A phenylalanine sits among the charged and small side chains of this binding site, offering a binder a broad, greasy ring to cover. It belongs to a RelE/StbE family addiction module toxin from the unclassified Parcubacteria group, and the binder here was a 123-residue nanobody. Every structure and outcome below came from a structure prediction model, and no binding was measured.

Target sequence (possibly one domain of the protein): MASVKWSEDALKDLGRIDFVIAERIAAKVTWLEENFADIVPEKLHRDLSGLYKLRVGDYRVEYSVRGDFIIIEAVGHRRDIYRS

Starting nanobody: QVQLQESGGGLVQAGDSLRLSCAASGRTDVPYVMGWFRQAPGKEREFVAASYLEPKYADSVKGRFTISRNNAKNTVYLQMNSLKPEDTAVYYCVAGPLALIRDPRDPSQYDYWGQGTQVTVSS

Computed backbone of the complex, before any changes:
């Protein structure tokens, strides 16, 4: 049973996005939490870091999985994800 | 962290309209769901409306109340038409983190509550 936690950086990313789109992103992350056992996460990198992505239209959510937690690390436009 | 300032309450007659406003200030770099609850004397707090994905309303106010939001001003509004004596209550503006809200009707999901504004509807 997985639980979502949002990093401070990801919350600020969400705040920079148009509110209607941010609502849709947050709803999709809730869907991810509820359905995590039934999905195959899509990796962002070739290494074994456990860093994954969730697509929401032209945006993506980068997340990691640690034990029973899904950690939302960043949110951004899929071409222009900014990490600082 | 977030402060909520309500305005627009008052004393009106049944059938009148009022418009409540609530401005959020403080930490504005993260998004919040905003909405309204109310509490009449001697009663429990009651959900009224929330601006979340699409507007949500208590059944008792559907068709009479309209919630709207100005994201640029971090302000939510409640237009209350066809007011009835049973609408008499203290109306509270609420805010909770968008990232954490699952059920906007649940008062426990809102971290921030305004001081409330009195609406009194006389017959």
């Amino acid at each position: 049973m997985a639980s979502v936690k949002w990093s401070e950086d990801a919350l600020k990313d969400l705040g920079r996005i148009d509110f209607v789109i941010a609502e849709r992103i947050a709803a999709k992350v809730t869907w991810l939490e509820e359905n995590f056992a039934d999905i195959v996460p899509e990796k962002l990198h070739r290494d074994l870091s456990g860093l994954y992505k969730l697509r929401v239209g032209d945006y993506r959510v980068e997340y990691s999985v640690r034990g029973d937690f899904i950690i939302i690390e960043a949110v951004g436009h899929r071409r222009d994800i900014y990490r600082s | 962290q977030v402060q909520l300032q309500e305005s627009g309450g008052g004393l009106v007659q049944a059938g009148d309209s009022l418009r409540l406003s609530c401005a959020a200030s403080g930490r504005t770099d993260v998004p919040y769901v905003m909405g309204w609850f109310r509490q009449a004397p001697g009663k429990e707090r009651e959900f009224v409306a929330a601006s979340y994905l699409e507007p949500k309303y208590a059944d008792s106010v559907k068709g009479r109340f309209t919630i709207s939001r100005n994201n640029a001003k971090n302000t939510v509004y409640l237009q209350m038409n066809s007011l009835k004596p049973e609408d008499t209550a203290v109306y509270y503006c609420v805010a909770g983190p968008l990232a954490l809200i699952r059920d906007p009707r649940d008062p426990s999901q809102y971290d921030y509550w305004g001081q409330g504004t009195q609406v009194t509807v006389s017959s």

Residues are numbered sequentially along each chain, without an antibody numbering scheme. The phenylalanine is the target's F19, and the site around it is helical apart from W6, which lies on a strand.

In the starting model, the nanobody's P31 and framework residues R69 and N71 gathered around F19. CDR1 also reached the target's L11, L14 and G15, CDR2 met E23 and A27, and CDR3 covered W6, A22, E23 and A26. Salt bridges joined the binder's R27 to the target's E8, and the binder's R102 to the target's E33. Each variant was made from, and compared with, the best design up to that point, called the parent sequence.

## Variant 1: D29Q

Predicted binding by the D29Q variant trailed far behind that of the parent sequence. The binder's D29, in CDR1, had only grazed the target's L11, K12 and G15, yet with glutamine there the model could not place the nanobody reliably. Glutamine is longer and uncharged, so the mutation may have removed an attraction to K12 or disturbed the loop's shape.

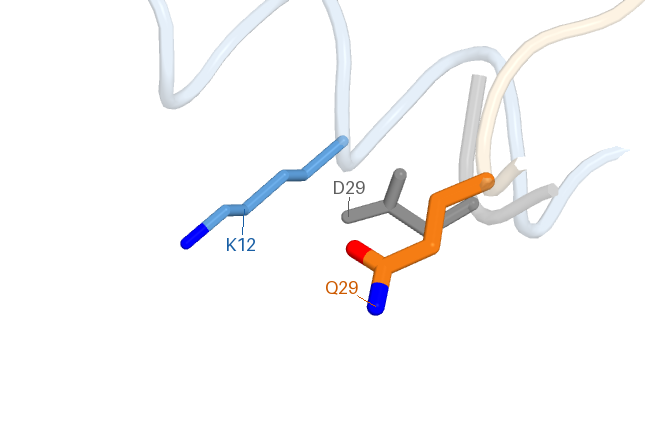
D29Q beside the target's K12, with the old side chain in gray, the new one in orange and target residues in blue. Here and below, any dashes link polar atoms that lie close in one sampled model; the discussion ignores those that don't recur across predictions.

## Variant 2: Y32F/Y52H/R102Y

Carrying Y32F/Y52H/R102Y, the binder was predicted to bind far worse than the parent sequence. No dependable complex emerged. Y32 in CDR1 and Y52 in CDR2 had brushed the target's F19 and E23, respectively, while R102 in CDR3 had rested against T30 and paired with E33. Tyrosine cannot form that salt bridge, which makes R102Y a reasonable suspect, but the three mutations were not separated.

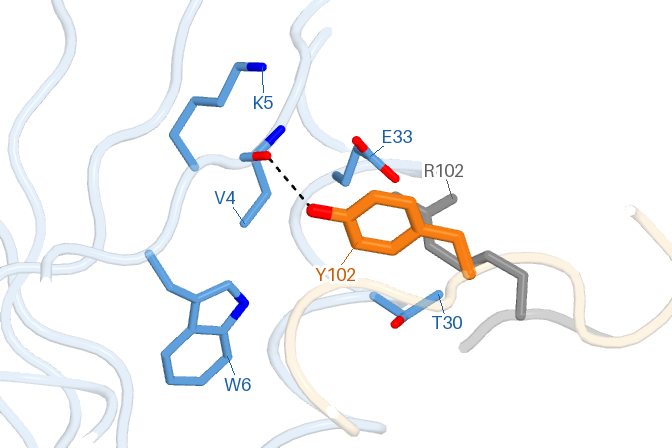
R102Y with the target's W6, T30, E33 and neighbouring residues.

## Variant 3: Y52F

For this binder, Y52F hindered predicted binding. Removing the hydroxyl let the CDR2 ring settle against the target's E23, which the tyrosine had only skimmed. Elsewhere, the binder's R102 lost its contact with T30. The contacts do not clearly explain the decline, but closer packing at the mutated position was evidently no guarantee of a better design.

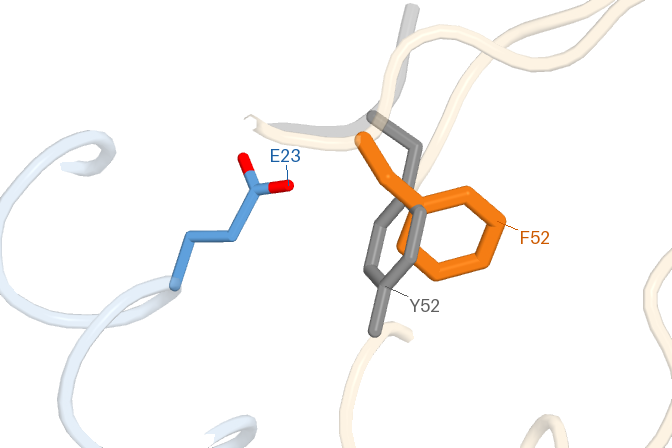
Y52F next to the target's E23.

## Variant 4: A99V

Predicted binding to the target under A99V was preserved. The binder's A99, in CDR3, had touched the target's W6, and valine's additional methyl groups reached L11 as well, a sensible match for this hydrophobic patch. The binder's Y52 also gained contact with E23, but L53 stopped packing against that residue and R102 drew away from T30. Gains and losses may have cancelled, and the parent sequence stayed unchanged.

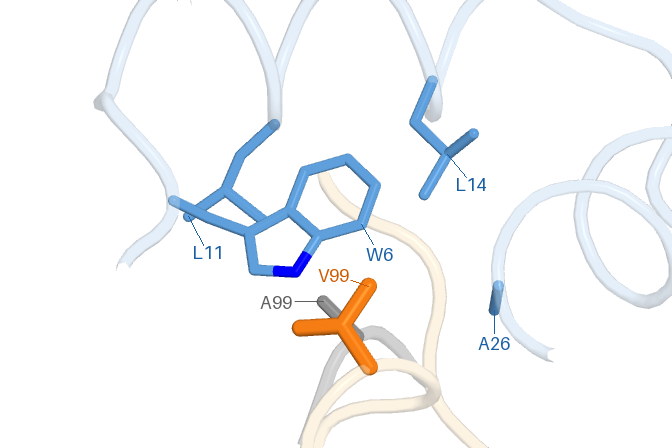
A99V among the target's W6, L11, L14 and A26.

## Variant 5: R27K

The R27K variant fell short of the parent sequence in predicted binding. The binder's R27, in CDR1, had formed a salt bridge with the target's E8, whereas lysine made no lasting contact with the target. R102 again lost T30. Both side chains are positive, so the E8 pairing probably depended on arginine's longer reach and its flat guanidinium group, which can donate hydrogen bonds to both oxygens of a carboxylate.

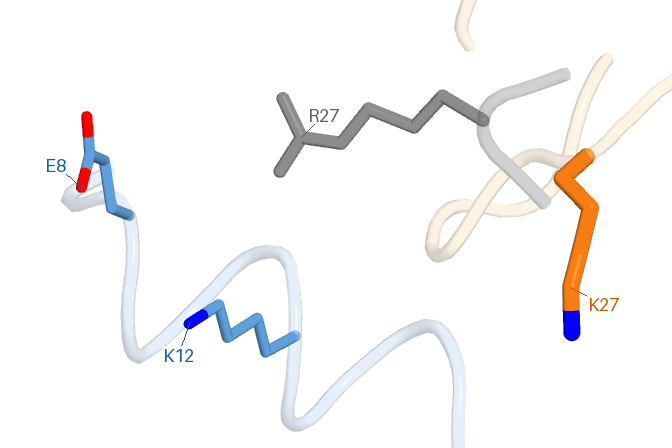
R27K near the target's E8 and K12.

## Variant 6: L98V

With L98V, the binder was expected to bind far more weakly than the parent sequence. L98, in CDR3, had lain across the target's A22, E23 and A26, and the valine version yielded no trustworthy binding arrangement. Alanines leave room on a helix surface for a partner's side chain. Valine, which is shorter than leucine and branches closer to the backbone, may have been unable to fill it.

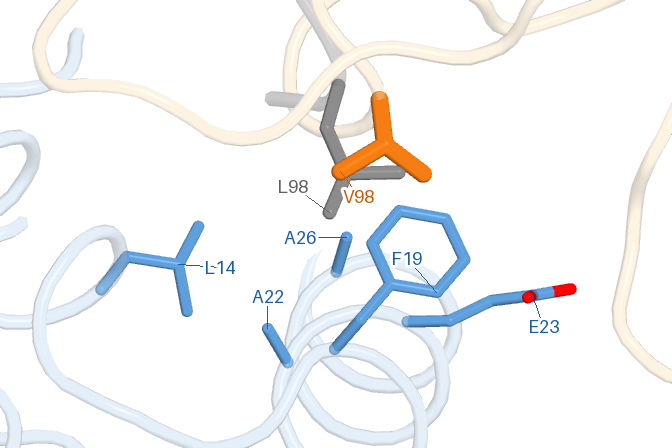
L98V facing the target's L14, F19, A22, E23 and A26.

## Variant 7: R27L/D29A/A99R

In this binder, R27L/D29A/A99R severely hindered predicted binding. The model could not settle on a complex. Leucine at position 27 could not keep the salt bridge to the target's E8, alanine at 29 removed the negative charge near K12, and arginine at 99 put a long, charged side chain where alanine had met W6. Any or all of these could have contributed.

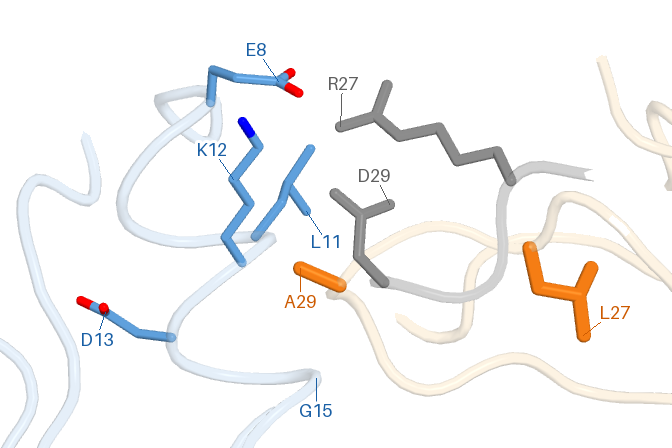
D29A and R27L laid onto the parent's pose, with the target's E8, L11, K12, D13 and G15.

## Variant 8: Y52F/L53F/A99V

Under Y52F/L53F/A99V, predicted binding to the target was improved. In CDR2, F52 leaned against the target's E23. F53 kept the hydrogen bond from its backbone to E23, but packed against V20 where leucine had packed against E23 and A27. In CDR3, V99 again spanned W6 and L11, while the framework's N71 lost contact with F19.

On their own, Y52F had been unfavourable and A99V neutral. That points to L53F or to cooperation among the mutations, and L53F was never tested alone. All three were carried forward in the new parent sequence.

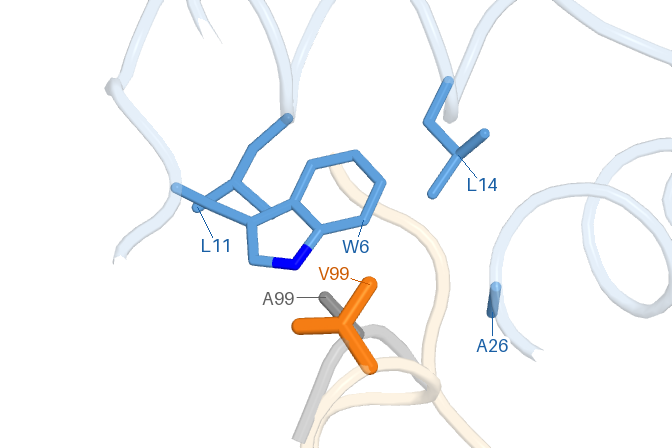
A99V with the target's W6, L11, L14 and A26.

## Variant 9: R27S/S51V/F53Y

Modelled binding by the R27S/S51V/F53Y variant lagged far behind that of the parent sequence. Its position on the target was left uncertain. Serine at 27 was too short and lacked the charge to replace arginine's bridge to the target's E8. In CDR2, valine added bulk where S51 had grazed F19, and tyrosine added a hydroxyl to the ring beside V20. Losing R27 fits the earlier result with lysine, though the other mutations may share the blame.

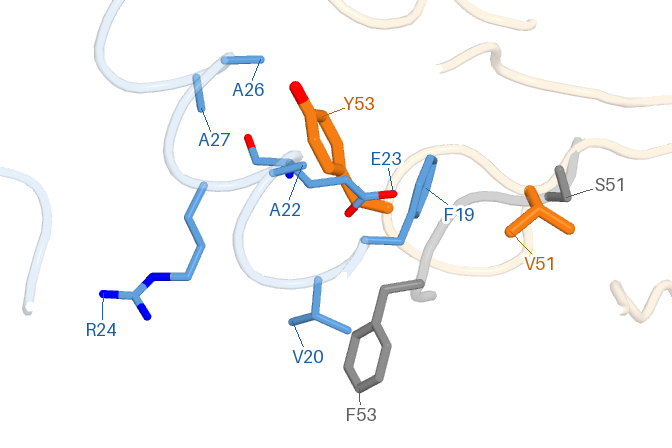
F53Y and S51V laid onto the parent's pose, with target residues including F19, V20, E23 and R24.

## Variant 10: P55S

Carrying P55S, the binder was predicted to bind better than the parent sequence. Neither proline nor serine at this CDR2 position held a contact with the target. Nearby, the binder's F53 shifted its packing from the target's V20 to E23, and F52 eased away from E23. Proline restricts the backbone, so serine may have let the loop seat itself differently. P55S joined the parent sequence.

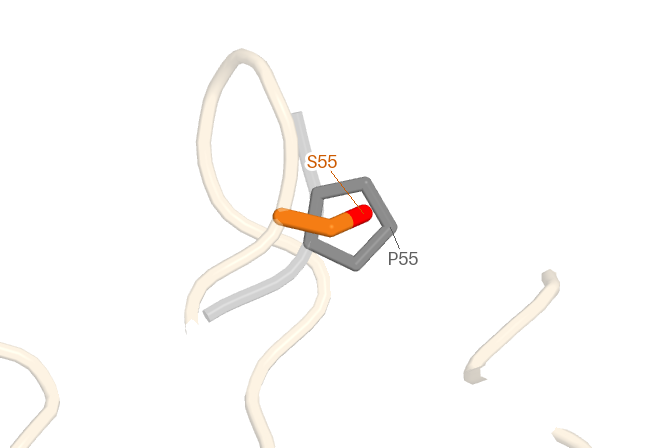
P55S, with no target residue close enough to be drawn.

## Variant 11: P97L

For this binder, P97L helped predicted binding. Position 97, in CDR3, did not engage the target consistently before or after the mutation, so the contacts offer no explanation. It directly precedes the binder's L98 and V99, and replacing the proline might have changed how the loop presented those side chains. P97L was also carried forward.

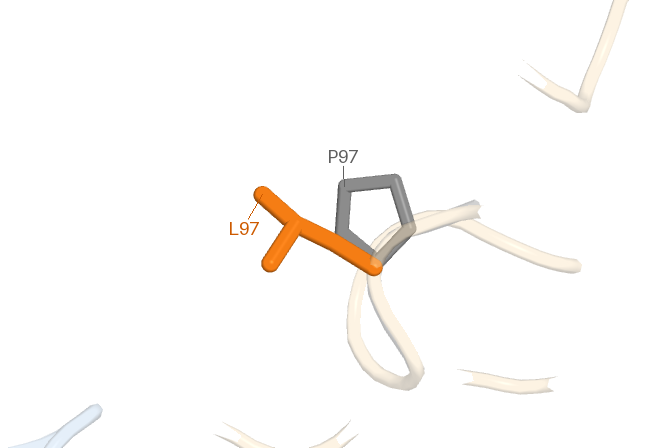
P97L, which has no target residue near enough to show.

## Variant 12: S51E

Binding to the target under S51E was predicted to be about the same. The binder's S51 had been in glancing contact with the target's F19 and E23, and glutamate only brushed E23. A new negative charge near another might be expected to repel, but the two apparently met too loosely for that to matter. The parent sequence kept its serine.

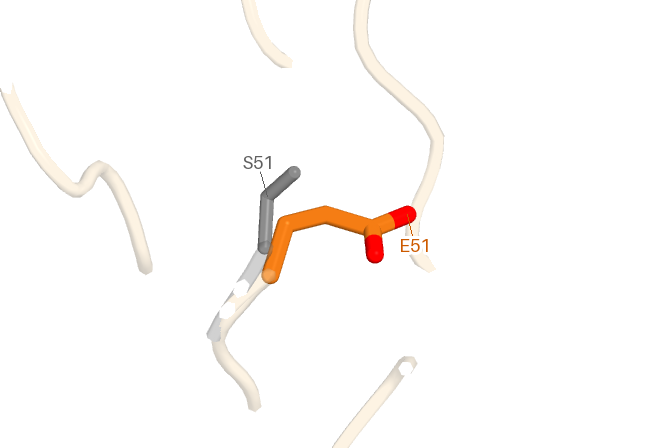
S51E, shown without target residues because none is close enough to be drawn.

## Variant 13: P31N/F53A/V99Y

Predicted binding by the P31N/F53A/V99Y variant fell far below that of the parent sequence. Locally, much survived. N31, in CDR1, still touched the target's L14 and F19, and replaced proline's packing against G15 with a hydrogen bond to its backbone. A53 retained the backbone hydrogen bond to E23 while its packing moved to V20, and F52 closed in on E23. Y99 contacted W6 and L11, as valine had.

The more telling changes were elsewhere in CDR1. In the parent sequence, D29 by now packed against the target's K12 and formed a salt bridge with it. The variant lost both interactions, along with V30's contact with K12, and D29 ended up near the like-charged E8. This rearrangement may explain the drop, although it cannot be assigned to a single mutation.

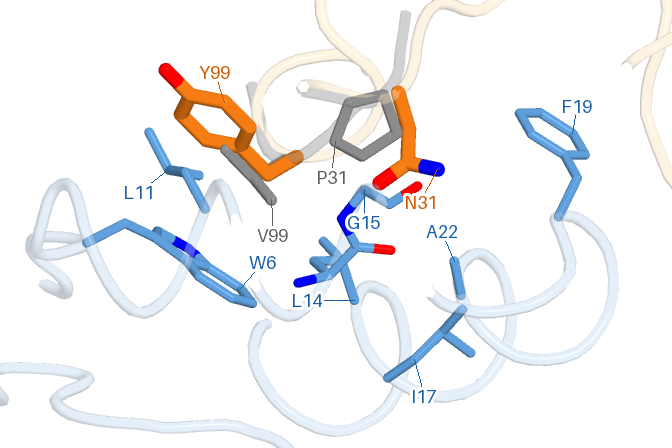
P31N and V99Y with target residues including W6, L11, L14, G15 and F19.

## Variant 14: D29K/Y32F/F52D

With D29K/Y32F/F52D, the binder was expected to bind much worse than the parent sequence. The model found no convincing placement. D29K turned the salt-bridge partner of the target's K12 into another positive charge, F52D put an acid near the target's E23, and Y32F removed a hydroxyl from a ring that had skimmed F19. Charge repulsion is a plausible cause, but none of these mutations was isolated.

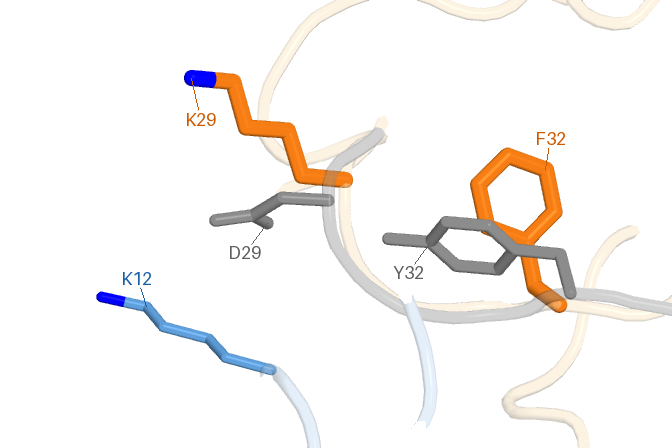
D29K and Y32F with the target's K12.

## Variant 15: L98V

In the current parent sequence, L98V hindered predicted binding. The binder's L98 now covered the target's F19 as well as A22, E23 and A26. Valine kept the others but lost A22, while the binder's F53 gained contact with R24. The penalty was milder than in the starting design, perhaps because the rest of the interface had become more secure. Both results suggest that valine was too short for this spot.

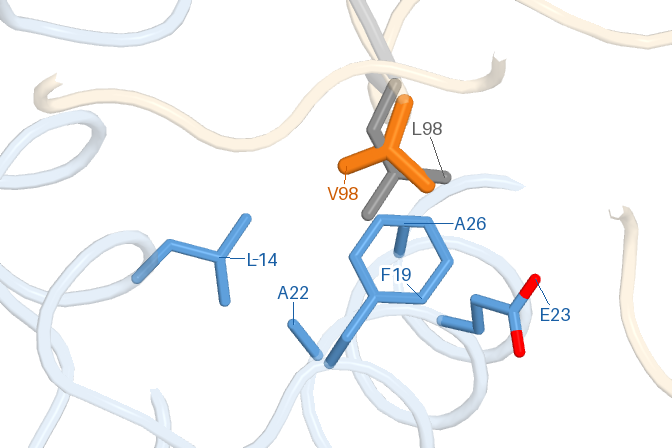
L98V against the target's L14, F19, A22, E23 and A26.

## Variant 16: L98R

Under L98R, predicted binding to the target was greatly impaired. Leucine's contacts with the target's F19, A22, E23 and A26 gave way to a complex the model could not resolve with confidence. Arginine had ample length and could in principle have paired with E23, but it probably brought too much bulk and charge to a largely nonpolar surface.

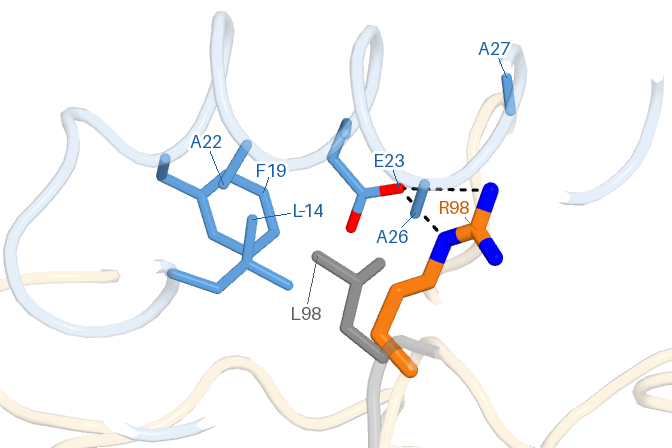
L98R with the target's L14, F19, A22, E23, A26 and A27.

## What the predictions favor

The best design was variant 11, which carried Y52F/L53F/P55S/P97L/A99V. It was predicted to bind far better than the starting nanobody, with a confidently modelled interface.

Final sequence: QVQLQESGGGLVQAGDSLRLSCAASGRTDVPYVMGWFRQAPGKEREFVAASFFESKYADSVKGRFTISRNNAKNTVYLQMNSLKPEDTAVYYCVAGLLVLIRDPRDPSQYDYWGQGTQVTVSS

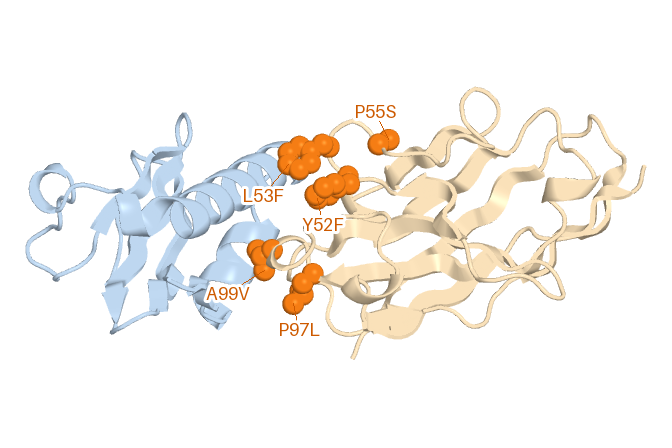
The final complex, with the target in pale blue, the binder in pale orange and the side chains that differ from the start as orange spheres.

The predictions favor a hydrophobic centre. The binder's P31, R69, N71 and L98 surrounded the target's F19, and L98 extended across A22, E23 and A26, where it outperformed both valine and arginine. V30 and V99 covered L11, with V99 also meeting W6, although valine at 99 brought no gain alone.

Around that centre, the predictions favor matched charges: the binder's R27 for the target's E8, D29 for K12, and R102 for E33. The first two have support from single mutations, while R102 was changed only in combination. In CDR2, the backbone of position 53 hydrogen-bonded to E23, and phenylalanines at 52 and 53 were favored as part of a set with V99. Serine at 55 and leucine at 97 each improved on proline without a lasting contact of their own.

The models argue against shortening or charging the side chain at 98, removing the acid at 29, or replacing arginine at 27, even with lysine.